# Mutational analysis of a minibinder against a FixJ family response regulator

A binder at this site on a bacterial FixJ family two-component response regulator faced a mixed surface, with hydrophobic side chains lying among charged and polar groups on helices and loops. Covering such a surface displaces water, which favors nonpolar contacts but is costly for polar groups left without partners. All structures and outcomes described here were computed, and none was measured experimentally.

Target sequence: MPARSYVAVIDDDESMCRSLSRLLQSAGLHPVAYLSAEDFLDDRLRVDFDCLLVDVQLGGMSGLELHRRLAACQVRTPFIYITAHDDPQVRTEAIAAGCAAFFRKTDAGVDILAAIHQAIERQH

Starting binder, 84 residues: MSEAIERQRRRIRYAAVALSLAASEHDPEVSRLFSRSNGNSSPALRRLFEETARRVGGRSKKVDRLLKRFRELLDELAELERAA

The predicted pose of the binder on its target:
């Protein structure tokens, strides 16, 4: 039983970060929110995250670009996409990059939580 | 301890992403050094640091800060490996 399960939430929408953080907290997870991929990468005090929950469309580096750069450097932390837009090309690219799951922002919170827990368990 | 070493290697991988991004703004070819599929053994990571520093060291404060951080993490990994 992990004492702490940290989840990075990366979304340039502050309201979405708050909503996802409340969802994650309700399940006993420890969210840390970032408004951009750059802020996430520049965080010198960054905890060792058990899962990353990332919007595809970010105001700088996109979620796909972040994922590709992490994968290129062999970062194996589970990467879950959440997106307002279900673009088949983006979904295909996310799967090719090796995402743990891909969700719409309208998908049920319980399904998102289940995917996070499952991804964390596979790391163990 | 294997767990401490693996945690340190994850920290190094995240630092590598940040360094690669910043360095590529000055030398786009640097990103290829970071995306090679070879395993990132400790000697290989040290060589990656040295080549990146050679190409882009001194180009900006951000790059130099990230190079220093990367080196510090590699030095800590070496200490963990000696203790194991």
């Amino acid at each position: 039983m992990p004492a702490r399960s940290y989840v990075a939430v990366i979304d340039d929408d502050e309201s979405m970060c708050r909503s996802l953080s409340r969802l994650l907290q309700s399940a006993g997870l420890h969210p840390v929110a970032y408004l951009s991929a750059e802020d996430f990468l520049d965080d010198r005090l960054r905890v060792d995250f058990d899962c990353l929950l990332v919007d595809v469309q970010l105001g700088g580096m996109s979620g796909l670009e972040l994922h590709r750069r992490l994968a290129a450097c062999q970062v194996r932390t589970p990467f879950i996409y959440i997106t307002a837009h279900d673009d088949p090309q983006v979904r295909t690219e996310a799967i090719a990059a090796g995402c743990a799951a891909f969700f719409r922002k309208t998908d049920a919170g319980v399904d998102i939580l289940a995917a996070i827990h499952q991804a964390i368990e596979r790391q163990h | 301890m294997s767990e401490a070493i693996e945690r340190q290697r994850r920290r190094i991988r995240y630092a590598a992403v940040a360094l690669s991004l910043a360095a590529s703004e000055h030398d786009p070819e640097v990103s290829r050094l970071f995306s090679r599929s070879n395993g990132n053994s400790s000697p290989a990571l040290r060589r990656l640091f040295e080549e990146t520093a050679r190409r882009v060291g001194g180009r900006s404060k951000k790059v130099d800060r990230l190079l220093k951080r990367f080196r510090e993490l590699l030095d800590e990994l070496a200490e963990l490996e000696r203790a194991a």

Each variant added one mutation to the best design so far and was compared with that design.

(1) Y14N replaced binder Tyr14 in helix 1, which lay against target Phe40, Arg46, Leu70 and Val75 and hydrogen-bonded to Thr77. Predicted affinity fell sharply, and the mutation was dropped. No reliable binding geometry emerged, probably because the small, polar asparagine could not cover this hydrophobic patch.

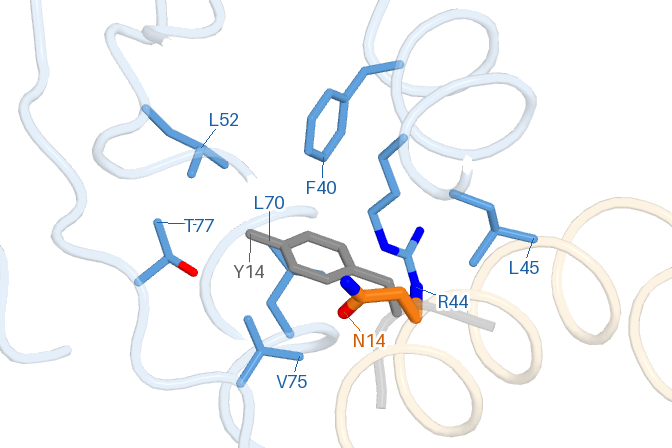
Y14N is shown with target residues including Phe40, Leu70, Val75 and Thr77, with the old side chain gray, the new one orange and the target's residues blue. Throughout, dashed lines are the polar contacts of just the one model drawn; the text counts only contacts that most of the models share.

(2) V17P changed binder Val17 in helix 1, which contacted target Leu41, Arg69, Leu70 and Cys73. The mutation was expected to weaken binding greatly and was discarded. The binder could not be placed with confidence. Proline lacks a backbone amide hydrogen and likely distorted the helix.

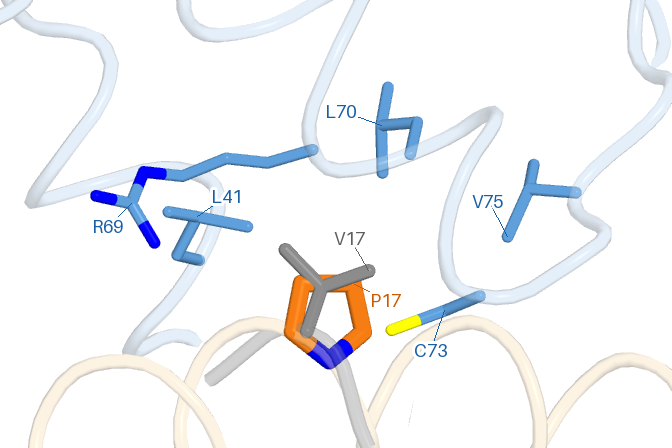
V17P is shown with target Leu41, Arg69, Leu70, Cys73 and Val75.

(3) R13D reversed the charge of binder Arg13 in helix 1, which rested on target Gln74 and Val75 and hydrogen-bonded to the Gln74 backbone. With R13D, modelled binding weakened severely, so arginine stayed. The complex had no dependable arrangement. Aspartate presumably lacked both the reach and the hydrogen-bond donors used here.

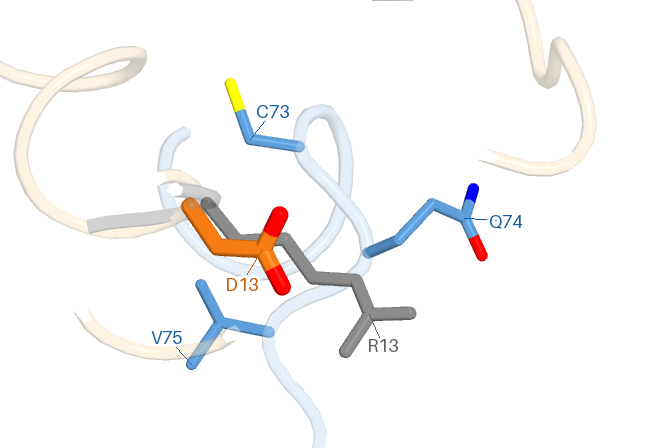
R13D is shown with target Cys73, Gln74 and Val75.

(4) R69T altered binder Arg69 in helix 4, which only grazed target Arg44. The variant's predicted engagement remained steady, and it was not retained. Threonine made no lasting target contact, suggesting that the position contributed little.

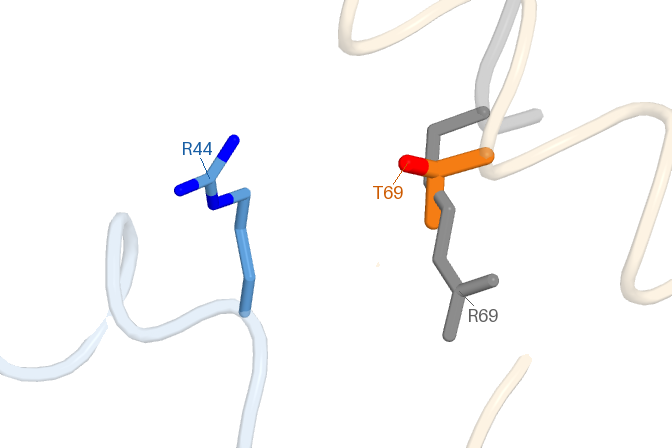
R69T is shown with target Arg44.

(5) A18S added a hydroxyl to binder Ala18 in helix 1, which lightly touched target Leu41. The modelled complex was stabilized, and A18S was carried forward. Ser18 hydrogen-bonded to the backbone of target Leu41, apparently supplying a polar partner with little added bulk.

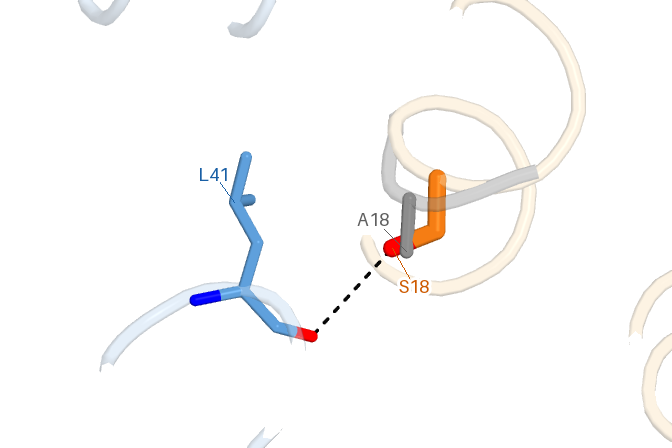
A18S is shown with target Leu41.

(6) R10N replaced binder Arg10 in helix 1, which formed a salt bridge with target Asp48. Predicted affinity rose, and the mutation was kept. Asn10 lay against target Arg76 and hydrogen-bonded to its backbone and to Thr77. Binder Arg11 took over the Asp48 bridge, while binder Phe34 lost contact with target Cys73. The likely benefit was gaining hydrogen bonds while preserving a charge pair.

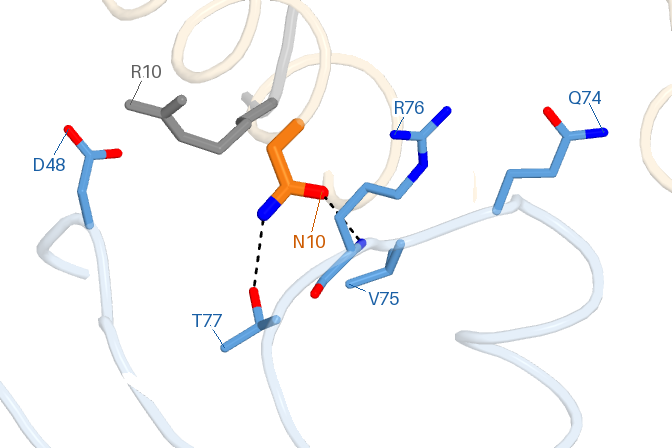
R10N is shown with target residues including Asp48, Arg76 and Thr77.

(7) R13T shortened binder Arg13, which now stretched along target Cys73 through Arg76 and bonded to the Gln74 backbone. The prediction was for much weaker binding, and the variant was set aside. No credible pose was found. Relieving repulsion from target Arg76 apparently could not compensate for losing the long side chain, and threonine also favors helices less.

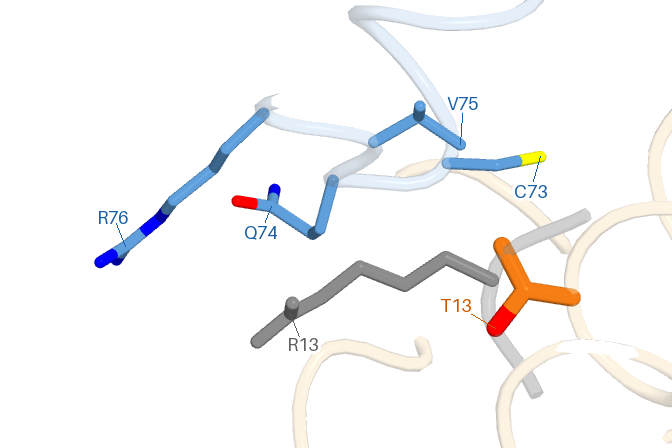
R13T is shown with target Cys73, Gln74, Val75 and Arg76.

(8) R36N changed binder Arg36 in helix 2, which brushed target Gln74. With R36N, computed binding held steady, and the mutation was not adopted. Asparagine had no persistent contact, but there had probably been little to lose.

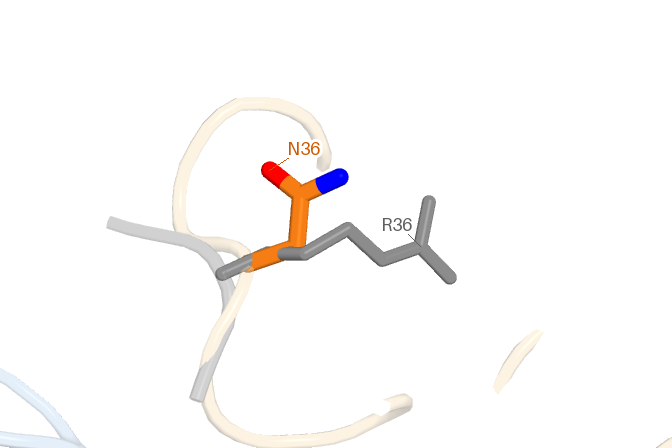
R36N is shown with no target residue close enough to draw.

(9) R65K replaced binder Arg65 in helix 4, which sat against the similarly charged target Arg44. Predicted engagement was about the same, so arginine remained. Lysine made no stable contact, and the losses of packing and repulsion may have offset each other.

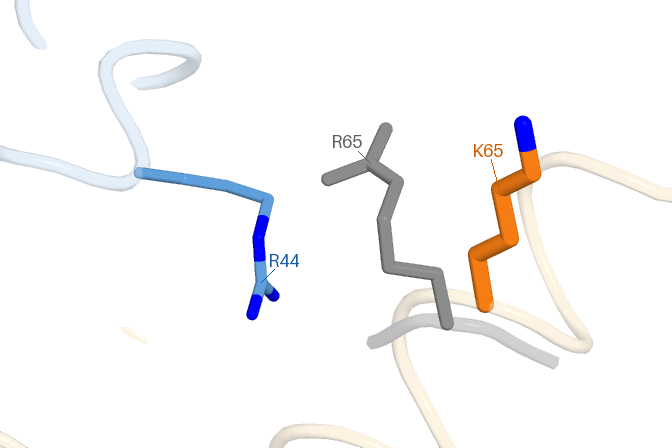
R65K is shown with target Arg44.

(10) Y14M exchanged binder Tyr14, still touching target Phe40, Arg46, Leu70 and Val75 and bonded to Thr77. When Y14M was modelled, the complex was stabilized, making this the best design so far. Met14 contacted only target Phe40 and Val75. Elsewhere, binder Arg65 gained a salt bridge and a backbone hydrogen bond with target Asp42, and binder Arg69 paired with target Asp43. A flexible nonpolar chain may have covered the patch while letting helix 4 settle differently.

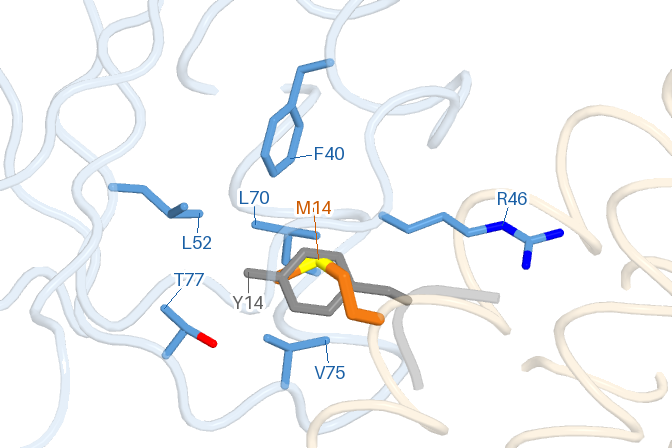
Y14M is shown with target residues including Phe40, Arg46, Leu70 and Val75.

(11) N10R restored arginine in place of binder Asn10, which bonded to target Thr77 and the Arg76 backbone. Predicted affinity dropped steeply, and Asn10 stayed. Arginine regained its bridge to target Asp48, but both hydrogen bonds vanished and the binder shifted. Despite some new packing, binder Arg7 lost a bridge to target Asp50 and binder Arg11 no longer lay against Asp48. This suggested that asparagine helped position the helix.

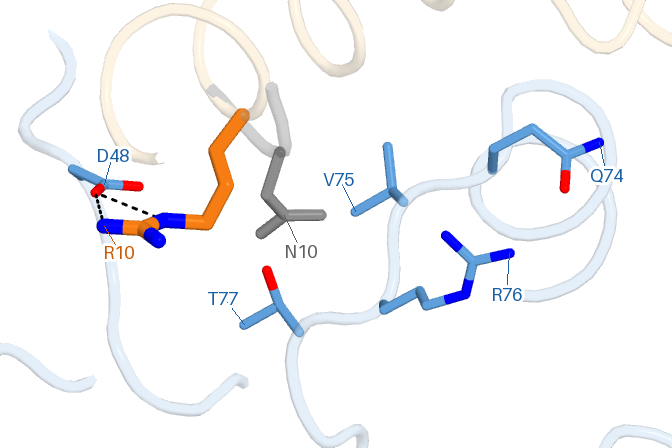
N10R is shown with target residues including Asp48, Arg76 and Thr77.

(12) R13K conserved the charge of binder Arg13, which lay on target Gln74 and Val75 near Arg76. The mutation was expected to weaken binding and was rejected. Lysine touched target Cys73, Gln74 and Val75, but helix 4 lost its links to target Asp42 and Asp43. Positive charge alone seemed insufficient, perhaps because arginine's flat guanidinium group fitted this loop better.

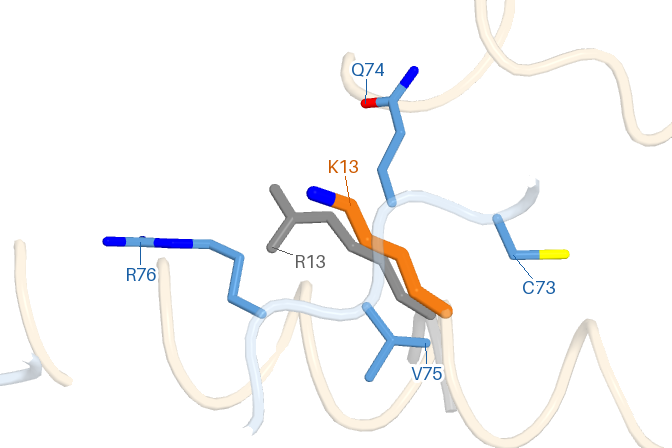
R13K is shown with target Cys73, Gln74, Val75 and Arg76.

(13) S24E placed an acid at binder Ser24 in helix 1, which had no consistent target contact. With S24E, modelled binding was essentially level, and serine was retained. Glutamate formed a salt bridge with target Arg69 and some packing appeared elsewhere, but the links to target Asp42 and Asp43 disappeared. These changes may have cancelled.

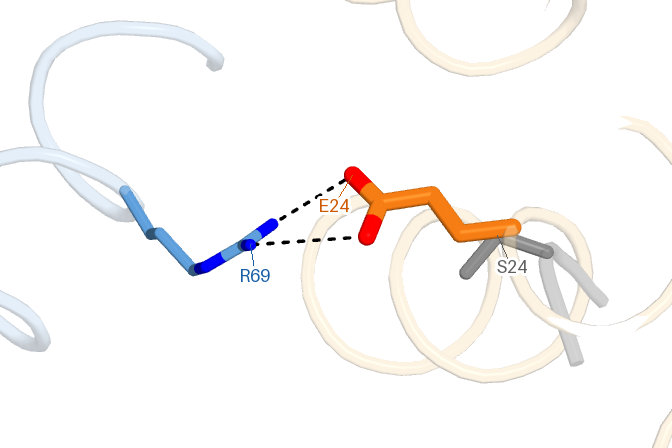
S24E is shown with target Arg69.

(14) V17S made binder Val17 smaller and polar where it met target Leu41, Arg69, Leu70 and Cys73. The variant's predicted engagement remained steady, and it was not carried forward. Serine only skimmed those residues and Val75. However, binder Ser18 and Leu21 gained packing against target Leu41, and Leu21 also reached target Met61, possibly compensating.

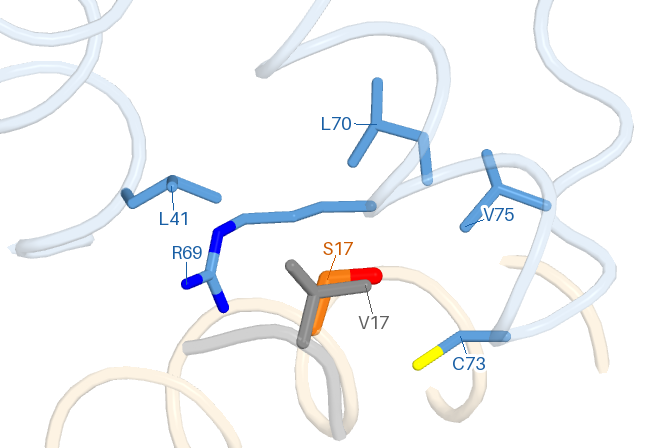
V17S is shown with target Leu41, Arg69, Leu70, Cys73 and Val75.

(15) G39F introduced an aromatic ring at binder Gly39, a loop residue without regular target contact. The modelled complex became more stable, and G39F was kept. Phe39 rested on target Cys73 and Gln74, and binder Ala16 also met Cys73. Binder Arg13 regained its bond to the Gln74 backbone. The enlarged contact around these residues probably outweighed the salt bridges lost by binder Arg7 and Arg65.

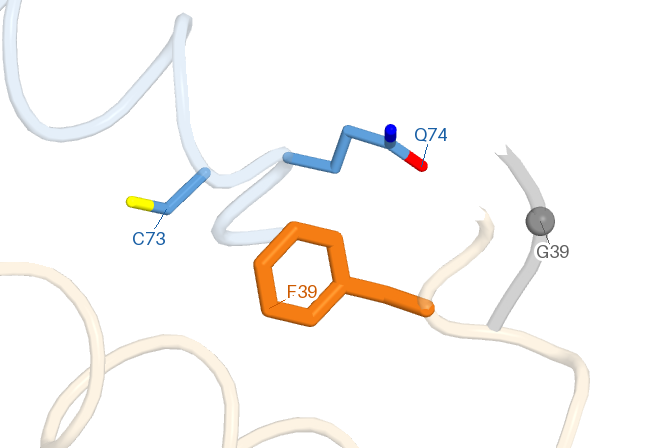
G39F is shown with target Cys73 and Gln74, with the old binder laid onto the new pose.

(16) F39M replaced the ring of binder Phe39, which covered target Cys73 and Gln74. Predicted affinity was flat, so phenylalanine stayed. Methionine touched the same residues, although binder Arg13 lost its hydrogen bond to Gln74. Nonpolar bulk seemed to matter more than aromaticity.

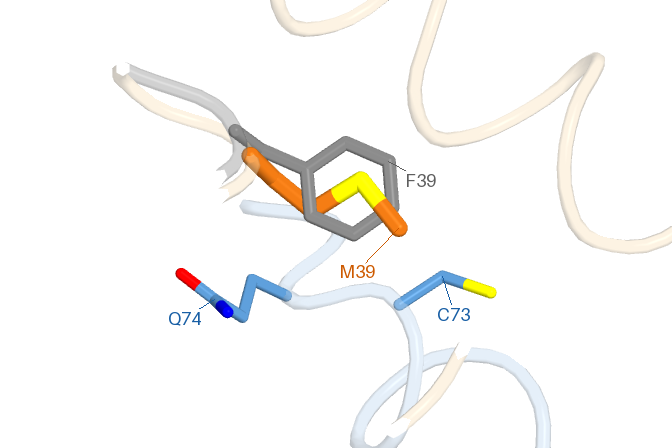
F39M is shown with target Cys73 and Gln74.

(17) N10F removed the amide through which binder Asn10 bonded to target Thr77 and the Arg76 backbone. The prediction was for far weaker binding, and the mutation was discarded. Phenylalanine lay against target Asp48 instead, while binder Arg11, Arg13 and Arg65 each lost packing. The ring could not replace the hydrogen bonds and may have displaced its neighbors.

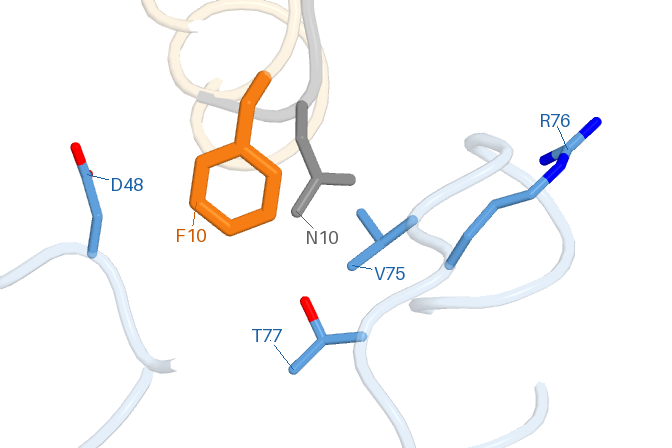
N10F is shown with target Asp48, Val75, Arg76 and Thr77.

(18) A53R added a charge at binder Ala53 in helix 3, which made no sustained target contact. With A53R, computed binding held steady, and the mutation was left out. Arginine likewise found no partner, consistent with a position outside the interface.

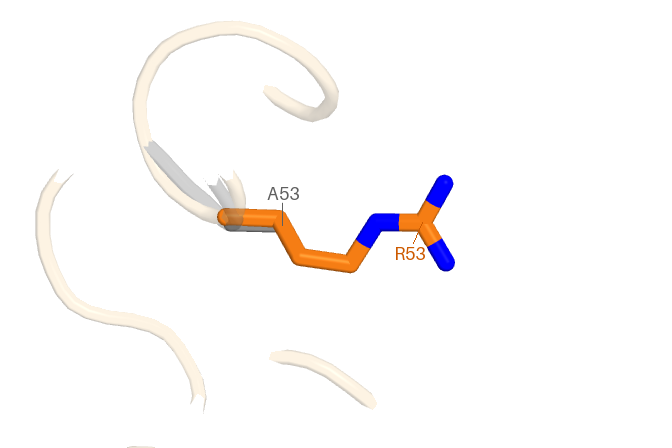
A53R is shown with no target residue close enough to draw.

The best design overall carried R10N, Y14M, A18S and G39F. It was predicted to bind far better than the starting design, with a confidently modelled interface.

Final sequence: MSEAIERQRNRIRMAAVSLSLAASEHDPEVSRLFSRSNFNSSPALRRLFEETARRVGGRSKKVDRLLKRFRELLDELAELERAA

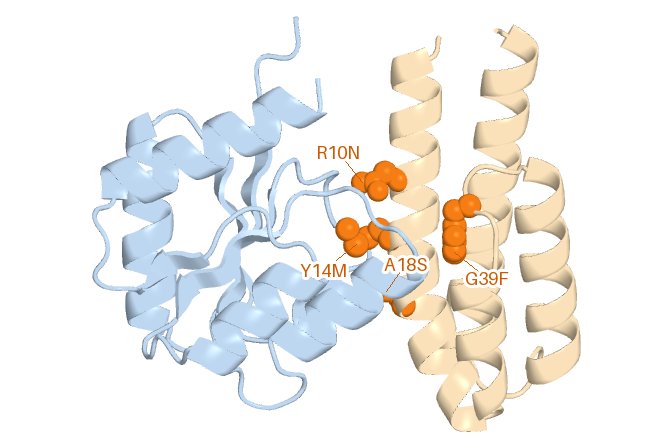
The whole final complex is shown with the target pale blue, the binder pale orange and the side chains that differ from the start as orange spheres.

The predictions favored an interface carried by binder helix 1, combining nonpolar cover with hydrogen bonds to the target backbone. Position 10 did best with asparagine, bonding to target Arg76 and Thr77 while binder Arg11 paired with target Asp48. Position 13 favored arginine along target Gln74 to Arg76. Position 14 called for a hydrophobic side chain over target Phe40 and Val75, with methionine preferred to tyrosine, and position 18 favored serine beside the target Leu41 backbone. Outside this helix, phenylalanine or methionine at loop position 39 added cover over target Cys73 and Gln74.

The predictions disfavored arginine or phenylalanine at binder position 10, asparagine at 14, and aspartate, threonine or, less severely, lysine at 13. Position 17 accepted valine or serine but not proline, suggesting that an intact helix mattered more there than side-chain packing. The mutations tried at binder positions 24, 36, 53, 65 and 69 offered no predicted advantage, even when one added a salt bridge.